# Minibinder design review: sarcosine oxidase subunit gamma

The target is sarcosine oxidase subunit gamma from Sphingomonadaceae.

Target sequence: MADTWQAAAATVAVRECAPGPIATLRLRRPSADDLARIAALIGTALPTVPNRIADGAVRVVWIGPDEWLIIGDTAPNATIEAAATDAAAALCVSVGDGRCIFEATGPDAAELLAKATSIDLHPAVFTEAMSAMTLFAQVNAIVDRPPGLDGFRLIFDVSVRDYLCRWFGDAVVEFG

Starting binder: GLREQRLRIVRIKQGEIAGLKQKLDAAIAAGDDSDEADDTKAEFRFFIAQTEVQLSLVQKALQ

Structure prediction before any mutation:
């Protein structure tokens, strides 16, 4: 069994999560038809509005121009690439083992995270339909609110995992 | 408090947008038509748009 890290206080808990299937999808100047074909294959729309997440058979985060993160199990990467008009330029790459994921939960989760980021994570502002790419504790993060989670998910490059474990471990102490 | 935190966020986001717009303006002025230059400008536009949404939401929360 793989070791997972956690830290908890009275009003907040932070838990490392197994990343599961995650892929990046990059397309070259996709048409609306390209996006529709791929959306049908993966069961979820490819968002084209900033700070929006699409939620369907998988969760899809818009992470850059013509670039998305697909979170969840779906069509094979090569099948997705082949659906693009310019399939030779399409690149869908499994990246889950290069990421580490933390879930911050509890009534003070937004307050905990506010110590390290310059986005407003209060639920009235940062809804379940939203994602953000931001600096968190001076490292790059993708932040969202998975359905059913009383809190936030943070996705990082695996290289910063030990740093974040130390940061979170120290940060939760003031919450009781 | 939360209001003071939100006012700080407004200032940070305004600065980020201004910096990104300055970089985008410089990239446009450079006149480089390469695919790499186009990708760089698209990235600046993406992050400007993302940050503008973040700013707008926190400003609305301050109303």
């Amino acid at each position: 069994m793989a070791d997972t890290w956690q830290a908890a206080a009275a009003t907040v808990a932070v838990r490392e999560c197994a990343p599961g299937p995650i892929a990046t999808l990059r397309l070259r100047r996709p048409s609306a038809d390209d996006l529709a074909r791929i959306a049908a294959l993966i069961g979820t729309a490819l968002p084209t509005v900033p700070n929006r997440i699409a939620d369907g058979a998988v969760r899809v985060v818009w992470i850059g121009p013509d670039e998305w993160l697909i979170i969840g199990d779906t069509a094979p990467n090569a099948t997705i690439e082949a659906a693009a008009t310019d399939a030779a330029a399409a690149l869908c790459v499994s990246v889950g083992d290069g990421r580490c994921i933390f879930e911050a939960t509890g009534p003070d989760a937004a307050e905990l995270l506010a110590k390290a980021t310059s986005i407003d994570l209060h639920p009235a502002v940062f809804t379940e339909a939203m994602s953000a790419m931001t600096l968190f504790a001076q490292v790059n993060a993708i932040v969202d609110r998975p359905p059913g989670l009383d809190g936030f998910r943070l996705i990082f490059d695996v290289s910063v995992r030990d740093y974040l474990c130390r940061w979170f471990g120290d940060a939760v102490v003031e919450f009781g | 408090g939360l209001r003071e935190q939100r006012l700080r966020i407004v200032r940070i986001k305004q600065g980020e947008i201004a910096g990104l717009k300055q970089k985008l303006d410089a990239a446009i002025a450079a006149g480089d038509d390469s695919d790499e230059a186009d990708d760089t400008k698209a990235e600046f536009r993406f992050f400007i748009a993302q940050t503008e949404v973040q700013l707008s939401l926190v400003q609305k929360a301050l109303q």

All structures and binding effects described here are computed predictions, not laboratory measurements.

## The helix faces along target S118, P65 and N51

R8Y is predicted to bind far more weakly than the starting design, which remains the baseline. Binder R8, on helix 1, only grazes target A114 and T117, yet with tyrosine the binder cannot be placed reliably. Such light contacts do not explain the loss.

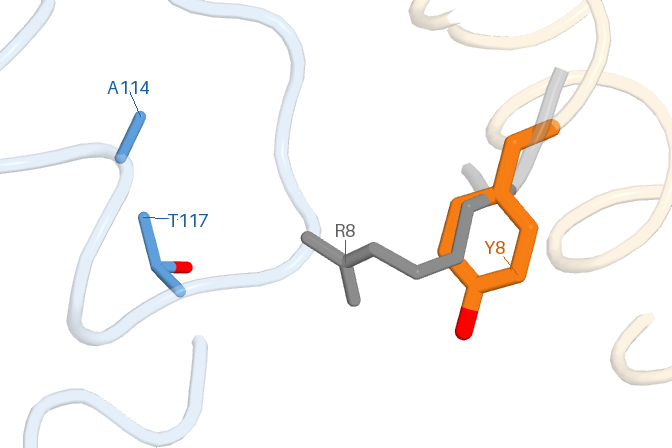
R8Y beside target A114 and T117, with the old side chain gray, the new one orange and target residues blue. Dashes in these pictures mark polar contacts in a single prediction; the text follows the consensus of the predictions, so the two can differ.

A42V is also expected to hurt badly. Binder A42, on helix 2, rests against target P65, and the valine mutant has no dependable binding mode. The helix may pass too close to the proline ring to admit a branched side chain.

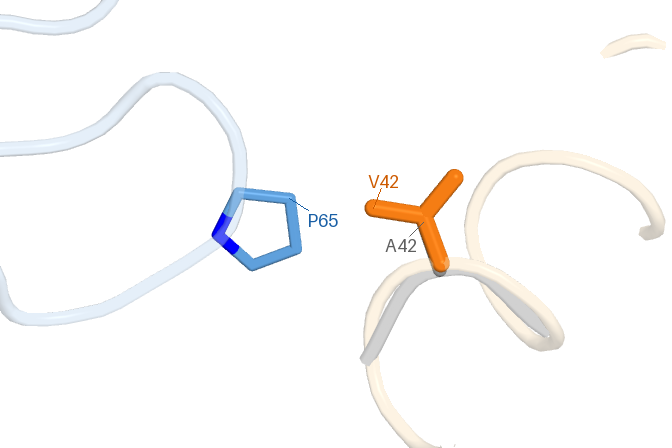
A42V laid onto the baseline pose, with target P65.

The double mutant L2H and Q50A greatly underperforms in silico. Binder L2, on helix 1, merely brushes target H122, whereas Q50, on helix 2, lies against target N51 and hydrogen-bonds to the backbone of target M133. Alanine cannot make that side-chain bond, which may explain the mutant's uncertain placement, but neither mutation is tested alone.

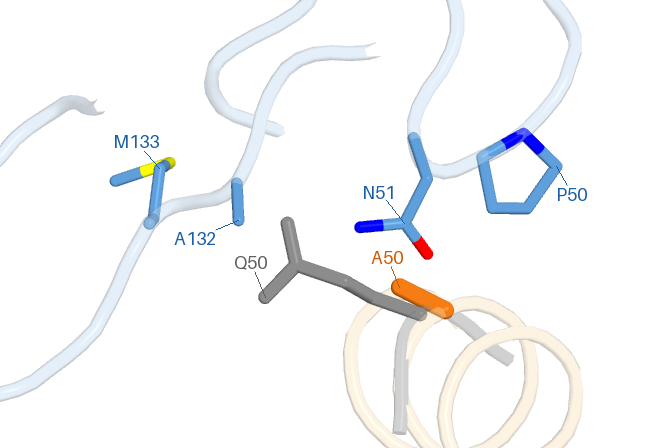
Q50A laid onto the baseline pose, with target P50, N51, A132 and M133.

K13L is predicted to weaken binding sharply. Binder K13, on helix 1, contacts target S118 and donates a hydrogen bond to its backbone. Leucine offers a hydrocarbon surface but no donor, a plausible reason why no convincing complex emerges.

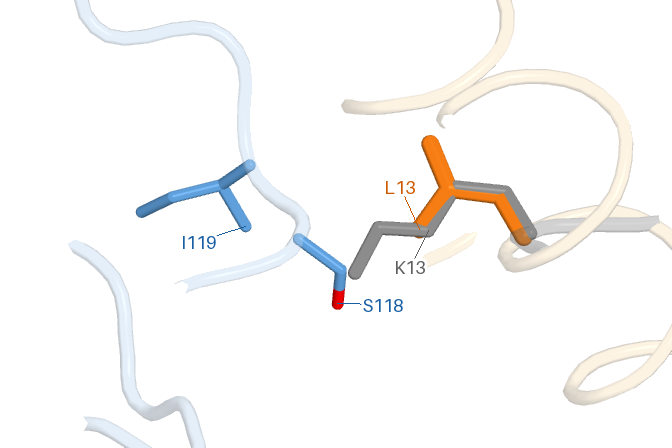
K13L laid onto the baseline pose, with target S118 and I119.

E16A falls far below the baseline in silico. Binder E16, on helix 1, has only marginal contact with target S118, too little to explain why the alanine mutant's position becomes uncertain.

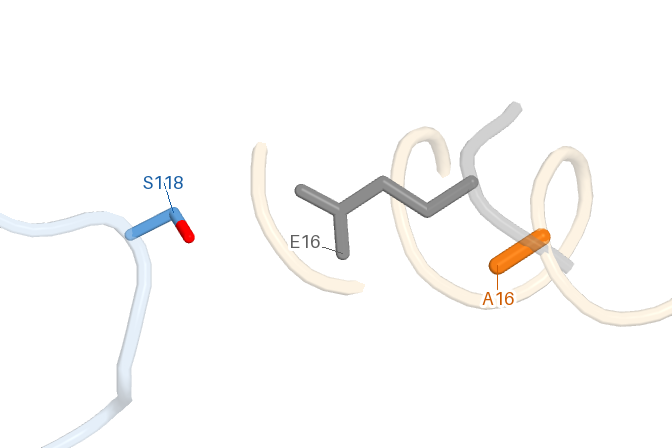
E16A beside target S118.

Q50M is expected to hurt severely. Methionine is close to glutamine in size but cannot replace its hydrogen bond to the backbone of target M133, and the binder finds no clear pose. This suggests that the position needs the polar amide as well as its bulk.

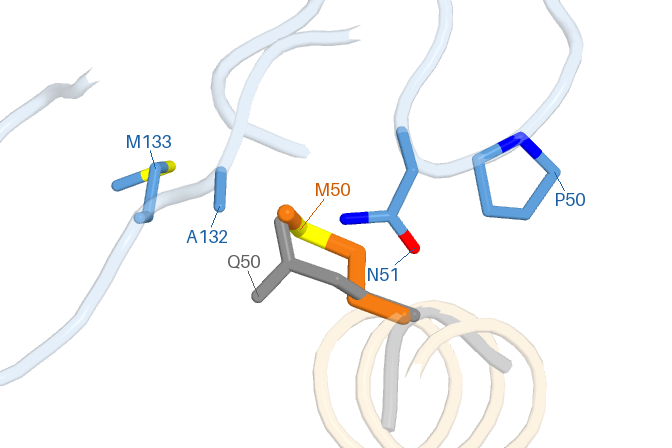
Q50M laid onto the baseline pose, with target P50, N51, A132 and M133.

## The charged patches at target R28 and D120

Together, D35I and Q50E give a mutant predicted to bind much more weakly. Isoleucine removes the salt bridge from binder D35, on helix 2, to target R28, while glutamate keeps the shape of Q50 but trades its donor group for a negative charge. Either could account for the poorly defined complex.

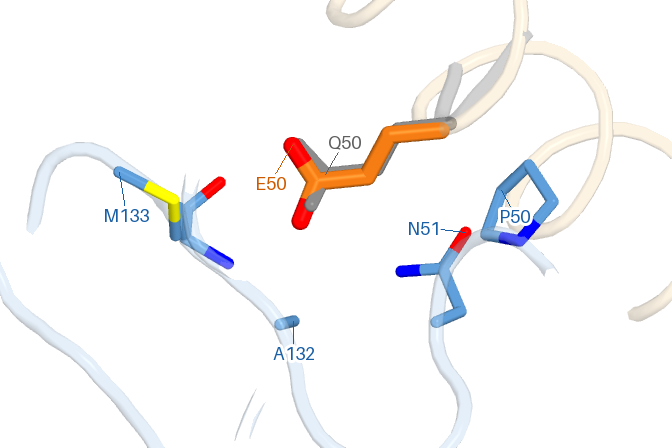
Q50E laid onto the baseline pose, with target P50, N51, A132 and M133.

Q5I with D35E performs about the same as the baseline in silico. On helix 1, binder Q5 skims target A114, while I5 makes no consistent contact. Binder E35 keeps the salt bridge to target R28 and adds one to R29, presumably through its longer reach. The mutations may be neutral or may cancel out, and neither is kept.

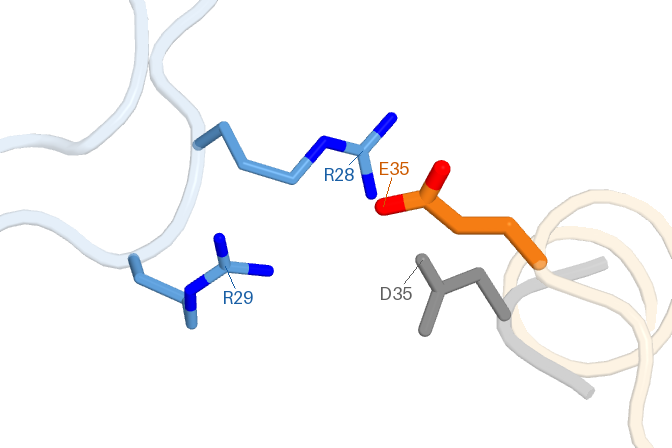
D35E with target R28 and R29.

R6K is expected to hurt greatly. Binder R6, on helix 1, lies against target D120 and forms a salt bridge with it, whereas the lysine mutant cannot be docked with confidence. Charge alone appears insufficient: arginine's reach and broad guanidinium group may both matter for engaging the carboxylate.

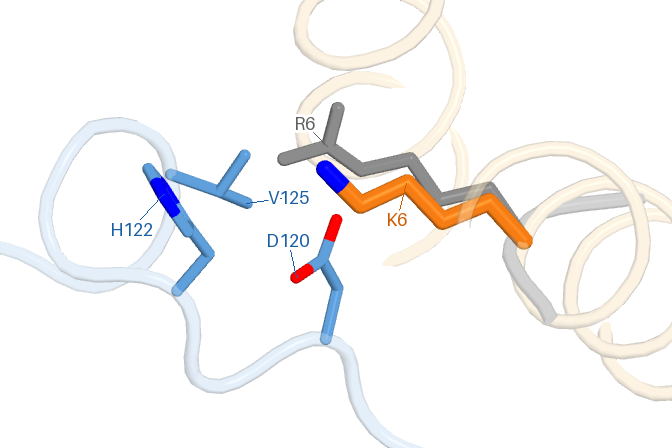
R6K laid onto the baseline pose, with target D120, H122 and V125.

## Helix 2 against target P50 and P65

A49W underperforms in silico by a wide margin. Binder A49 lightly touches target P50, and tryptophan leaves the binding mode unresolved. A light contact need not mean spare room, and the large indole may crowd this target loop.

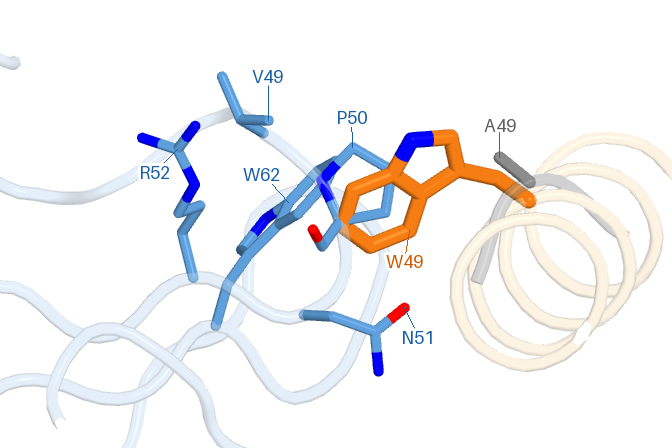
A49W laid onto the baseline pose, with target V49, P50, N51, R52 and W62.

The mutant carrying E16L and A42I is predicted to bind far more weakly. It alters both the faint contact with target S118 and the packing against target P65, and has no trustworthy pose. Each position has already proved sensitive alone, so the blame cannot be divided.

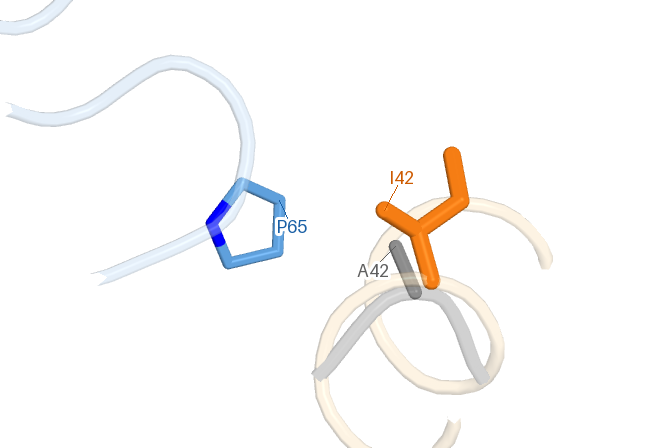
A42I laid onto the baseline pose, with target P65.

A49I is expected to hurt a great deal. Isoleucine is smaller than tryptophan, but putting it beside target P50 again leaves the binder without a settled position. Both results point to a need for a small residue here.

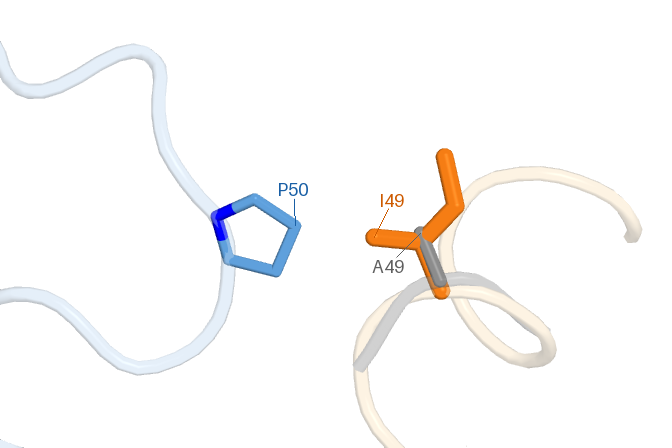
A49I laid onto the baseline pose, with target P50.

A42V combined with F46D heavily underperforms in silico. Binder F46 spreads its ring over target W62, I63, G64 and P65, a surface that a short, charged aspartate probably suits poorly. No reliable complex results, but A42V does that by itself, so the cost of F46D is unknown. The starting design is still the baseline.

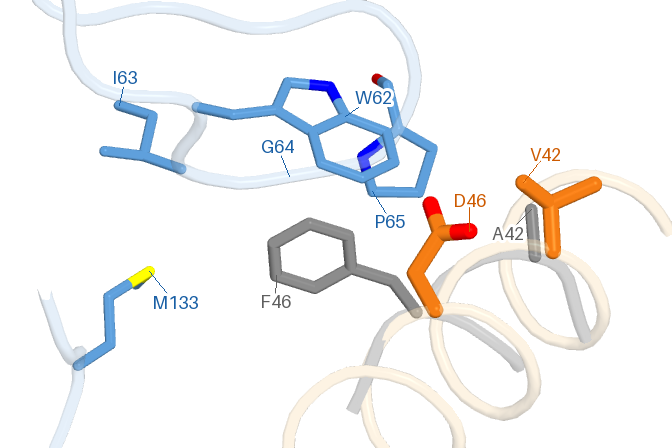
F46D and A42V laid onto the baseline pose, with target W62, I63, G64, P65 and M133.

## Around target E111 and the N51 and D120 loops

Q5R with F44L is predicted to bind more tightly, and both mutations enter the baseline. Where binder Q5 hardly reaches target A114, R5 packs against it and forms a salt bridge with target E111. Binder position 44, on helix 2, has no lasting target contact as either residue. The arginine is therefore the likelier cause, though no mutant isolates it.

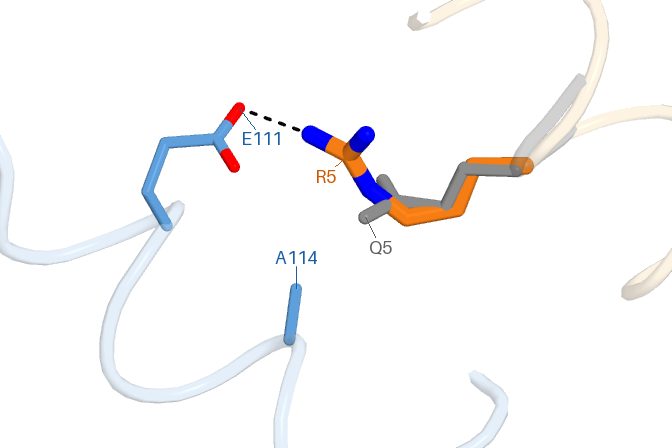
Q5R with target E111 and A114.

V58I falls far short of this new baseline in silico and is dropped. Binder V58, near the end of helix 2, sits against target D120, and isoleucine makes the pose uncertain. Even one extra carbon may crowd the aspartate that also pairs with binder R6.

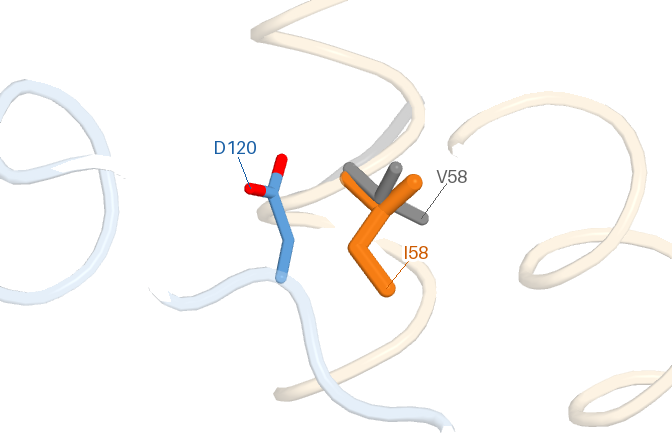
V58I laid onto the baseline pose, with target D120.

V53D is expected to help and is carried forward. In the baseline, binder V53 on helix 2 simply leans on target N51. Aspartate hydrogen-bonds to that residue and forms a salt bridge with target R52, while binder Q54 gains packing against N51. An acid seems to match this polar, positively charged loop better than a hydrophobic side chain.

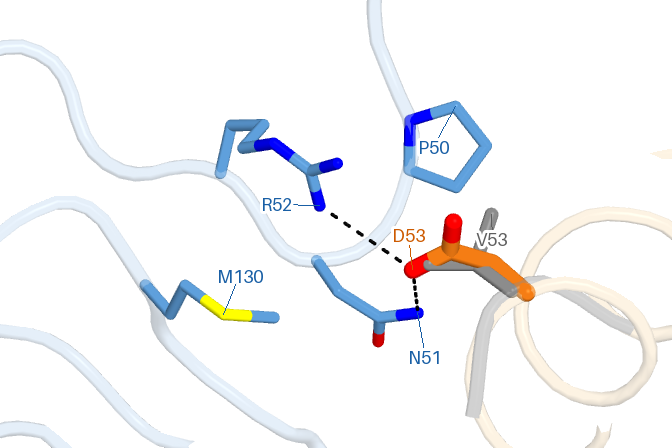
V53D with target P50, N51, R52 and M130.

T51K is predicted to bind much more weakly and is not kept. Binder T51, on helix 2, makes no regular contact with the target, so the contacts do not explain why the lysine mutant lacks a credible pose.

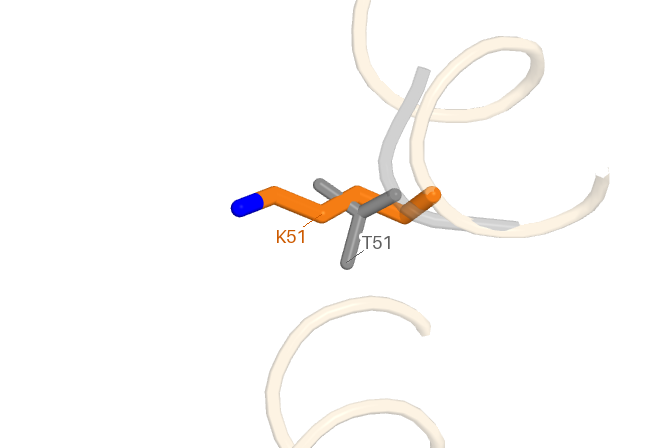
T51K, with no target residue close enough to be drawn.

Q14E leaves predicted binding essentially unchanged, and the baseline stands. Neither side chain engages the target steadily from this helix 1 position. Elsewhere, binder D53 gains contact with target P50 and binder I9 loses contact with target I119.

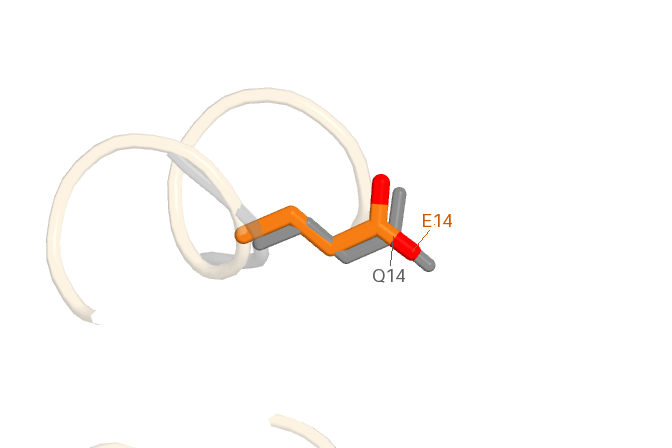
Q14E, with no target residue near enough to show.

Q54L outperforms the baseline in silico and is kept. Binder Q54, on helix 2, hydrogen-bonds to target N51 and packs against target N51 and I119; leucine retains the packing without the bond. Binder D53 also gains contact with target P50, while binder K13 loses its packing against target S118. A nonpolar side chain may suit the space beside I119 well enough to outweigh the lost hydrogen bond.

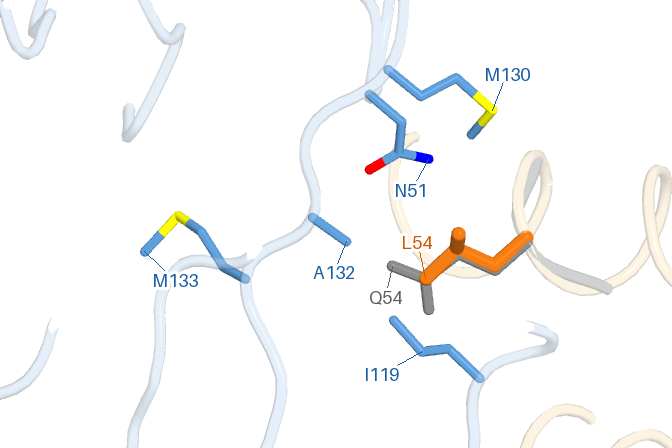
Q54L with target N51, I119, M130, A132 and M133.

## The whole interface

The best design carries Q5R, F44L, V53D and Q54L. It far outperforms the starting design in silico, and its interface is modelled with confidence.

Final binder: GLRERRLRIVRIKQGEIAGLKQKLDAAIAAGDDSDEADDTKAELRFFIAQTEDLLSLVQKALQ

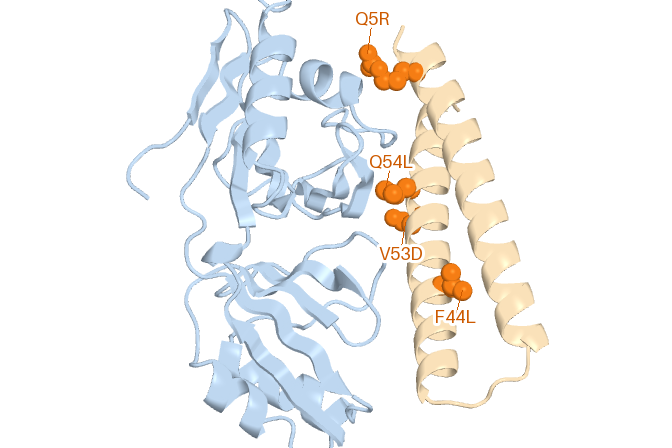
The final complex, with the target pale blue, the binder pale orange and side chains that differ from the start as orange spheres.

On binder helix 1, the predictions favor arginines at positions 5 and 6, paired with target E111 and D120. Binder I9 and I12 supply nonpolar packing against the target's S118 loop, and K13 supplies a hydrogen-bond donor for S118.

On helix 2, they favor small residues at 42 and 49, beside target P65 and P50. Around target N51, they favor glutamine at 50, an acid at 53 that reaches target R52, and leucine at 54, with valine at 58 against target D120. The modelled interface also rests on binder D39 pairing with target R28, F46 covering target W62 to P65, and F47 and L57 meeting target M133 and M130, though none of these is mutated alone.

The predictions argue against added bulk at binder positions 42, 49 and 58, lysine at 6, leucine at 13, and replacing Q50. They also disfavor R8Y, E16A and T51K, so a position with little target contact cannot be assumed free to change.